# Mutational analysis of a minibinder against an FMN reductase-like protein

The target is an NADPH-dependent FMN reductase-like domain-containing protein from Bacteroidota.

Target sequence: MSYMNRRIKILAVSGGLRPTSTNALLVKEIQKWAPANVAISIYEGLATLPAFDDSTTISESVTEWRRQLSDADGVLICSPEYAFGVPGALKNAIEWTVKSSELVNKPLALITAASSGDKAHAAWLQIFSALSADIPAGGALLIPFIRTKFNEKGEVSDAATKEAILNTLQALIQTIDKKASEEMEQT

Starting binder sequence: MSREEEEERELAALLRRRLQAALREPYFARFARGYDLDAMDAASIQQLFLDYYRMVQAGGLERLQ

Backbone model:
């Protein structure tokens, strides 16, 4: 693999911690659907992050989280809605990136997959806007009634939902490609 | 030059690139106006990012006075 043929690296993060959560299953489905030129890695460390503070001592888990974000060409966030809001563990992880700025100008796609999800979706959009993340047009998707979109094998069975997710992923990929082209032009 | 000095210079350069990207957002640029951005070190840029995030979270919406 040459420098010019390097695979696009996307870091996917599920806000549902249990392996059986619908958001955890969803990131695994999306990983399977990725085109050959895209490598999707799933972040496994969400439960290991300490509660956010602005101390000067940074744990190894926070350092590794920031490193994985920095290494990724883009980020895919799959979030449930808990108690009309964003999941606490995921918000905690995002707060650890604020001072170190890993999400500034970072291509990011948001999928909010929940029973309703509209309040968590709106909150995430405000949060990522405050962090200057680069969410492209078509890069934010709200999927209500998420449990009805899976079959009994834990696979996405609803064709319209799969199409919407693939369009969201493609918007992220296109933004990553555009950013890479712009960086080559300026060097 | 030591490894620590090289790493600090790389961090400062990275943060300055990210600061320039964030300044393209008009509300962040407005928040940052009273600062001598060219004189800020890496730690000050990090604190600016956190101060802005906290300000947005405290107000919730763009209705801050």

All structures and changes in binding described here are computed predictions, not measurements.

## 1. Ala22→Glu

The mutation Ala22→Glu, in binder helix 1, is expected to hurt binding greatly. The alanine only grazes target Val104 and Ser132, and with glutamate the binder cannot be placed reliably. A larger, charged side chain may be hard to accommodate beside the nonpolar valine. The starting design is kept.

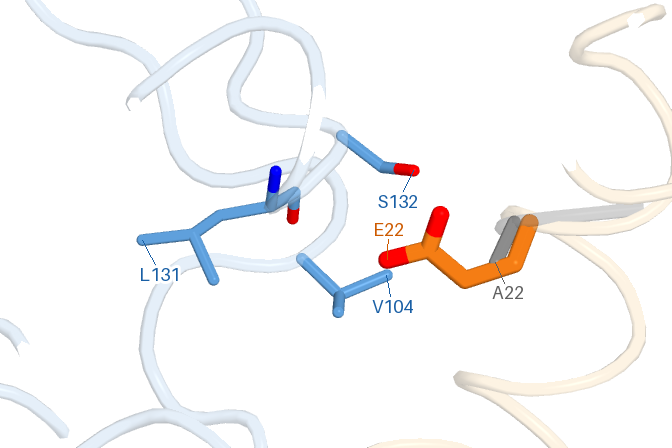
Ala22→Glu laid onto the earlier pose, with the old side chain gray, the new one orange and target Val104, Leu131 and Ser132 blue. The close-ups each come from a single predicted structure, whose polar contacts are dashed; the description keeps to bonds found in a majority of the models.

## 2. Arg54→Phe

With Arg54→Phe in helix 3, the variant is predicted to bind more weakly and is set aside. The arginine forms a salt bridge with target Asp54, whereas phenylalanine lies against target Phe52 and Glu95. The pose shifts, and binder Arg18 loses its packing against target Ser101. The ring's new contacts apparently do not repay these losses.

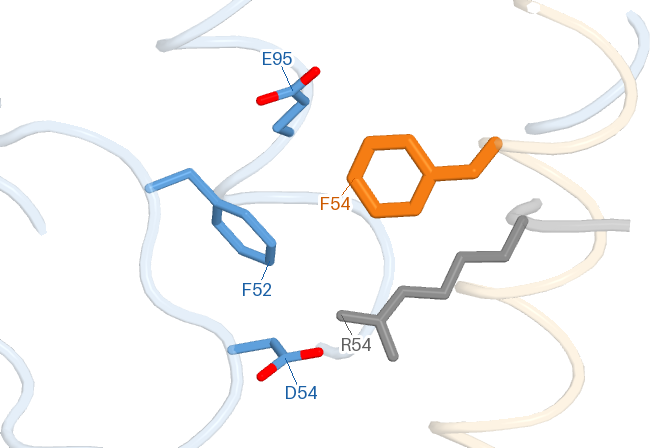
Arg54→Phe with target Phe52, Asp54 and Glu95.

## 3. Phe49→Trp

Phe49→Trp, also in helix 3, is expected to hurt binding. Phenylalanine rests against target Ser101 and Val104, and the larger tryptophan keeps those contacts while reaching target Val98. The contacts therefore do not explain the setback. Phenylalanine stays.

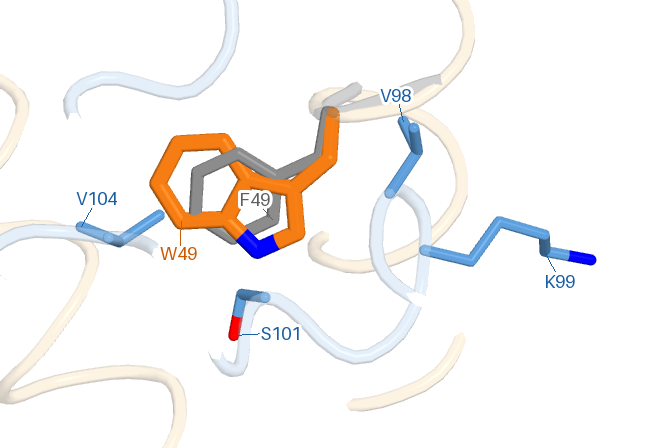
Phe49→Trp with target Val98, Lys99, Ser101 and Val104.

## 4. Ala21→Leu, Tyr53→Ala and Gly60→Ser

Combining Ala21→Leu in helix 1, Tyr53→Ala in helix 3 and Gly60→Ser in a loop gives a variant predicted to bind far more weakly. It has no dependable pose and is discarded.

Beforehand, binder Ala21 touches target Asn105, and Gly60 has no steady partner. Binder Tyr53 hydrogen-bonds to target Glu95 and packs against that residue, Val98 and Leu131. Removing its ring is the likeliest cause, although this variant does not isolate it.

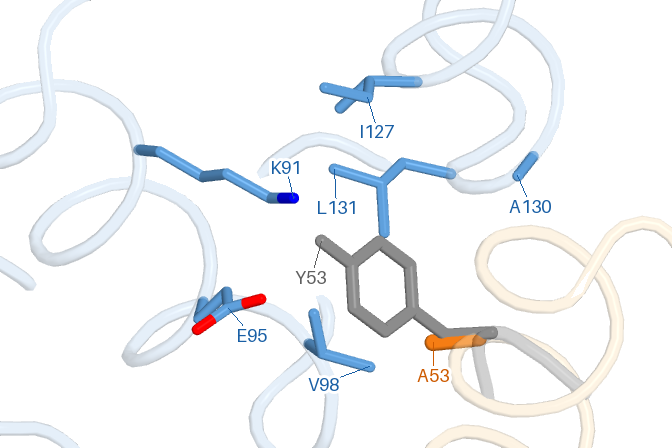
Tyr53→Ala laid onto the earlier pose, with target Glu95, Val98 and Leu131 among the residues drawn.

## 5. Ala21→Leu

On its own, Ala21→Leu is expected to help, and this variant becomes the best design so far. Both side chains meet target Asn105, so the gain plausibly comes from leucine covering the same partner more fully. The result also points to the other mutations as the source of the loss in variant 4.

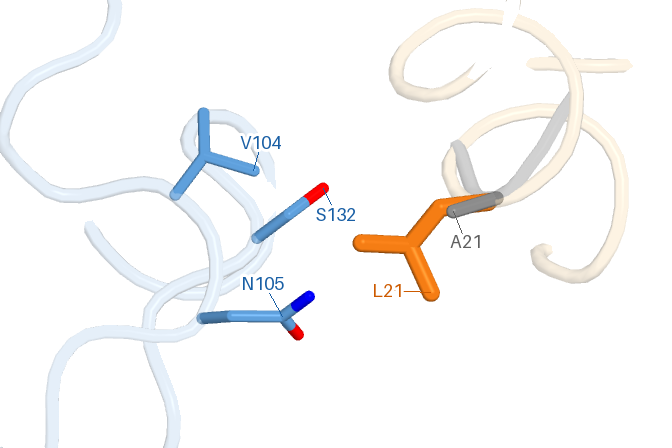
Ala21→Leu with target Val104, Asn105 and Ser132, the old binder laid onto the new pose.

## 6. Leu50→Arg, Tyr53→Met and Leu61→Phe

Leu50→Arg and Tyr53→Met in helix 3, with Leu61→Phe in a loop, are expected to hurt severely and are not kept. No convincing bound arrangement emerges.

In the best design so far, Leu50 contacts target Phe52, Asp54, Val98 and Lys99, Tyr53 covers target Glu95, Val98 and Leu131, and Leu61 brushes target Gln126. Adding a charge and removing a ring around target Val98 may disrupt the nonpolar packing there.

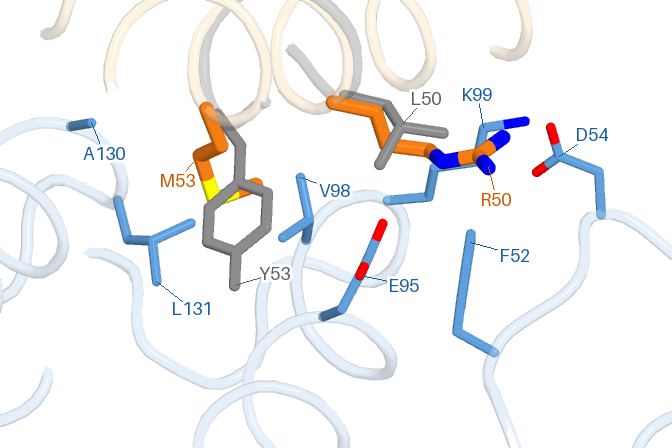
Tyr53→Met and Leu50→Arg laid onto the earlier pose, with target residues including Phe52, Glu95, Val98 and Lys99.

## 7. Gly34→Pro

The variant carrying Gly34→Pro in helix 2 is predicted to bind much more weakly, so glycine remains. Neither residue contacts the target consistently. Elsewhere, binder Tyr53 loses its contact with target Leu131, while binder Leu14 comes against target Ser101. Proline restricts the backbone and lacks the amide hydrogen used in helical bonding, so it may act indirectly by distorting the fold.

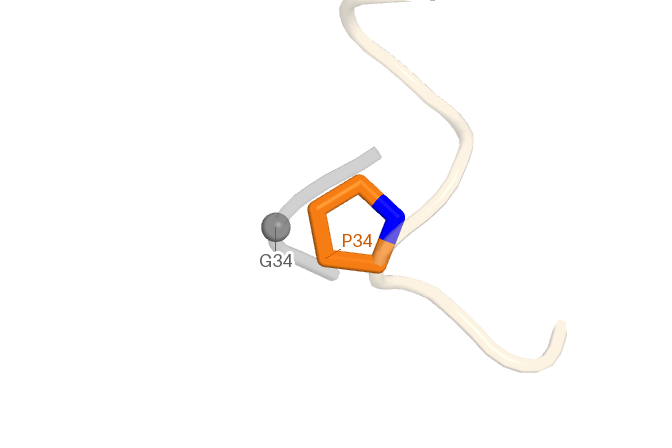
Gly34→Pro, with no target residue close enough to be drawn.

## 8. Arg18→Tyr, Tyr53→Trp and Leu61→Ile

Together, Arg18→Tyr in helix 1, Tyr53→Trp in helix 3 and the loop mutation Leu61→Ile are expected to hurt greatly, and all are dropped.

The binder adopts a different pose. Its Arg18 originally hydrogen-bonds to target Ser101 and lies along Ser101 and Val104, but tyrosine instead meets target Val98, Ala130 and Leu131. Binder Trp53 hydrogen-bonds to the backbone of target Val98 and contacts Ser101, Val104 and Leu131, leaving Glu95 behind. Binder Ile61 has no lasting contact. Positions 18 and 53 thus partly exchange partners, apparently for a poorer fit.

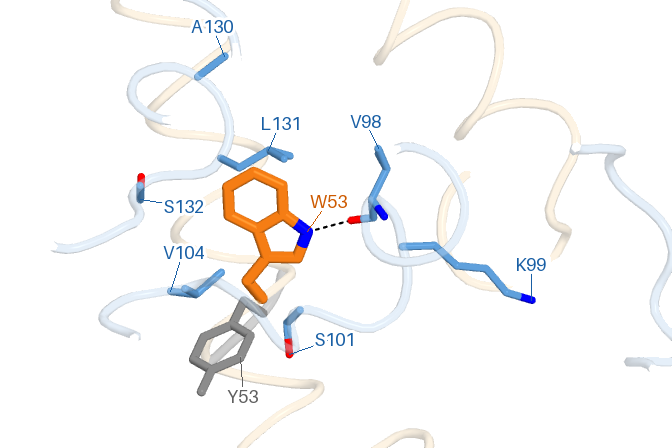
Tyr53→Trp with target residues including Val98, Ser101, Val104 and Leu131, the old binder laid onto the new pose.

## 9. Tyr52→Trp

Tyr52→Trp in helix 3 leaves predicted binding essentially unchanged. Either ring sits against target Ala130, and tryptophan adds a hydrogen bond to that residue's backbone. Such a bond may bring little if it merely replaces one to water. Tyrosine is retained.

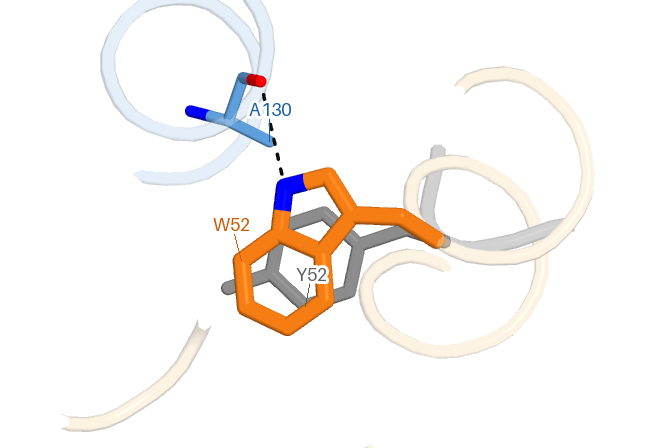
Tyr52→Trp with target Ala130.

## 10. Leu21→Ser, Tyr53→Glu and Val56→Ala

With Leu21→Ser in helix 1 and Tyr53→Glu and Val56→Ala in helix 3, the variant is predicted to bind far more weakly. Its placement is uncertain, and it is not carried forward.

Each mutation removes nonpolar surface: from Leu21 against target Asn105, from Tyr53 against target Val98 and Leu131, and from Val56 against target Gln126 and Ala130. The new glutamate could also repel target Glu95. These effects cannot be separated here.

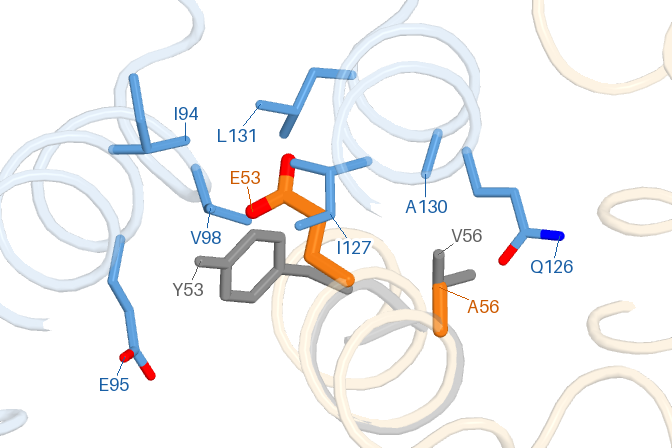
Tyr53→Glu and Val56→Ala laid onto the earlier pose, with target residues including Glu95, Val98, Gln126 and Ala130.

## 11. Arg18→Gly, Tyr52→Lys and Tyr53→Arg

Arg18→Gly in helix 1, joined by Tyr52→Lys and Tyr53→Arg in helix 3, is expected to hurt severely. No reliable pose is found, and the best design so far stands.

Glycine removes the side chain that engages target Ser101 and Val104, and may loosen the helix. Flexible, charged chains also replace the rings covering target Val98, Ala130 and Leu131, probably a poor match for that nonpolar surface.

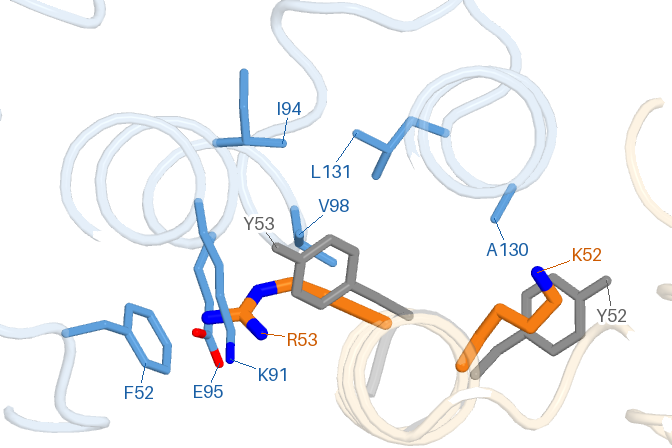
Tyr53→Arg and Tyr52→Lys laid onto the earlier pose, with target residues including Glu95, Val98, Ala130 and Leu131.

## 12. Glu25→Asn

The loop mutation Glu25→Asn is expected to make little difference and is not adopted here. Glutamate has no persistent contact, and asparagine only just reaches target Ser129, presumably too lightly to matter.

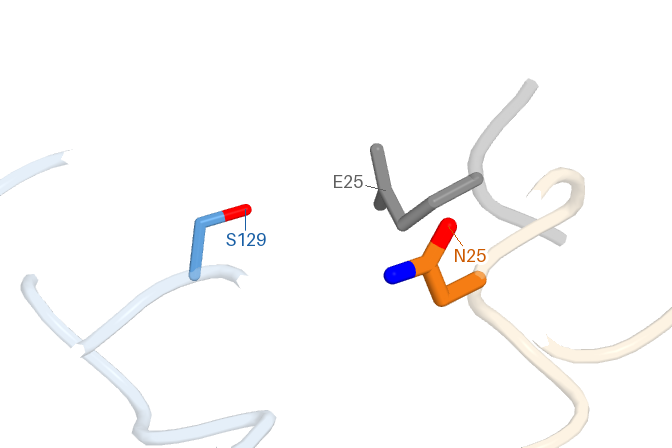
Glu25→Asn with target Ser129.

## 13. Leu14→Thr, Tyr27→Asp and Gln57→Met

A variant with Leu14→Thr in helix 1, Tyr27→Asp in helix 2 and Gln57→Met in helix 3 is predicted to bind more tightly. All three join Leu21 in the best design so far.

Binder Gln57 only skims target Lys91 and Ile127, whereas the nonpolar methionine settles against Ile127. Binder Val56 meanwhile loses contact with target Gln126. Positions 14 and 27 have no steady target contact before or after, making methionine a plausible but unproven source of the gain.

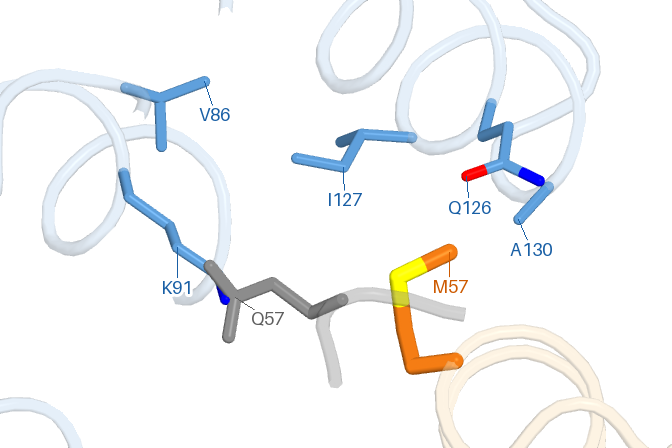
Gln57→Met with target Val86, Lys91, Gln126, Ile127 and Ala130.

## 14. Glu7→Arg, Leu15→Arg and Arg18→Tyr

The helix 1 mutations Glu7→Arg, Leu15→Arg and Arg18→Tyr are expected to hurt greatly and are rejected. Position 7 stays out of steady contact, and position 15 loses its light touch on target Lys99, Ser100 and Ser101.

Binder Tyr18 still lies against target Ser101 and Val104, but hydrogen-bonds to the Val98 backbone where arginine bonds to Ser101 and the Ser100 backbone. Binder Thr14 takes over bonding to those serines, yet binder Leu21 loses target Asn105, and binder Phe49 loses target Ser101 and Val104. The lost packing may outweigh the new bonds.

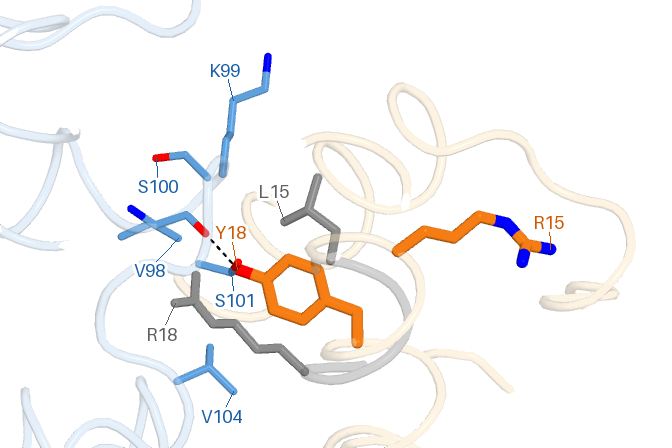
Arg18→Tyr and Leu15→Arg with target Val98, Lys99, Ser100, Ser101 and Val104, the old binder laid onto the new pose.

## 15. Arg18→Glu

With Arg18→Glu alone in helix 1, the variant is predicted to bind much more weakly and cannot be positioned with confidence. Glutamate is shorter than arginine and cannot donate its hydrogen bonds to target Ser101 and the Ser100 backbone. It may also be repelled by nearby target Glu102. Arginine stays.

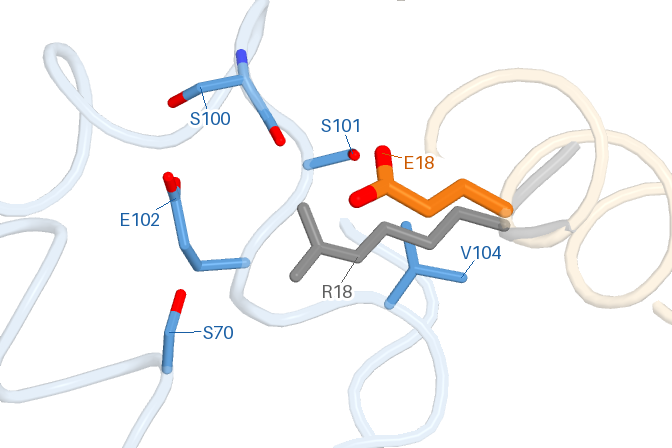
Arg18→Glu laid onto the earlier pose, with target Ser70, Ser100, Ser101, Glu102 and Val104.

## 16. Glu25→Asn, Phe31→Tyr and Leu48→Phe

Glu25→Asn in the loop, now with Phe31→Tyr in helix 2 and Leu48→Phe in helix 3, is expected to help, and all three are kept. Where glutamate grazes target Ser132, asparagine packs against it and hydrogen-bonds both to it and to the target Ser129 backbone. Positions 31 and 48 remain without steady target contacts.

Binder Arg18 gains a hydrogen bond to target Ser70, and binder Tyr53 reaches target Ala130, although binder Arg24 approaches the similarly charged target Lys179. Because Glu25→Asn is neutral in variant 12, any benefit from it may depend on its companions or on the mutations of variant 13.

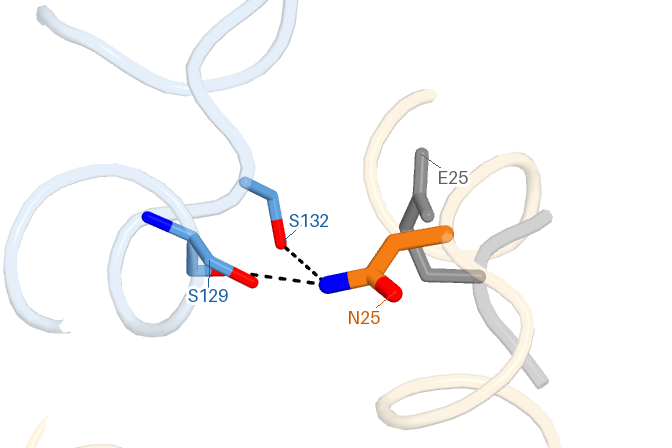
Glu25→Asn with target Ser129 and Ser132.

## The final design and the target's preferences

Variant 16 is the best overall. Its interface is modelled with confidence, and it is predicted to bind far more tightly than the starting design. It carries Leu14→Thr, Ala21→Leu, Glu25→Asn, Tyr27→Asp, Phe31→Tyr, Leu48→Phe and Gln57→Met.

Final binder sequence: MSREEEEERELAATLRRRLQLALRNPDFARYARGYDLDAMDAASIQQFFLDYYRMVMAGGLERLQ

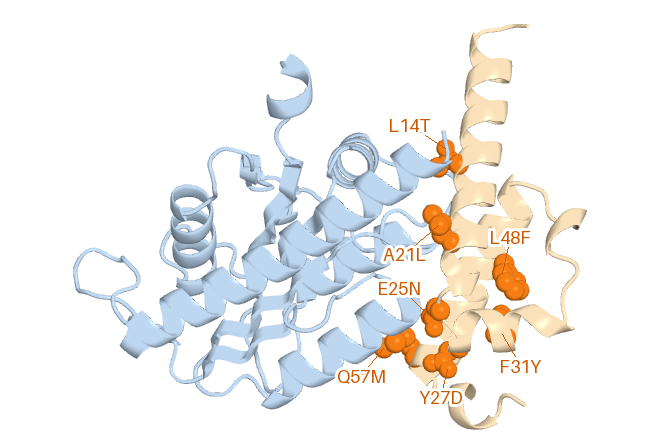
The final complex, with the target pale blue, the binder pale orange and side chains that differ from the start as orange spheres.

On binder helix 1, the predictions favor arginine at position 18, a long hydrogen-bond donor for the target loop around Ser100, and leucine over alanine at 21, against target Asn105. On helix 3, they favor phenylalanine over tryptophan at 49 and an arginine at 54 to pair with target Asp54.

They also support keeping Leu50 and Tyr53 over target Val98 and Val56 against target Ala130, though these are changed only in combinations. Position 52 accepts tyrosine or tryptophan. A nonpolar Met57 against target Ile127 and a hydrogen-bonding Asn25 beside target Ser132 are favored in the company of their partner mutations.

The predictions argue against glutamate at binder positions 18 and 22, proline at 34 and phenylalanine at 54, and they strongly disfavor every tested combination that replaces Tyr53.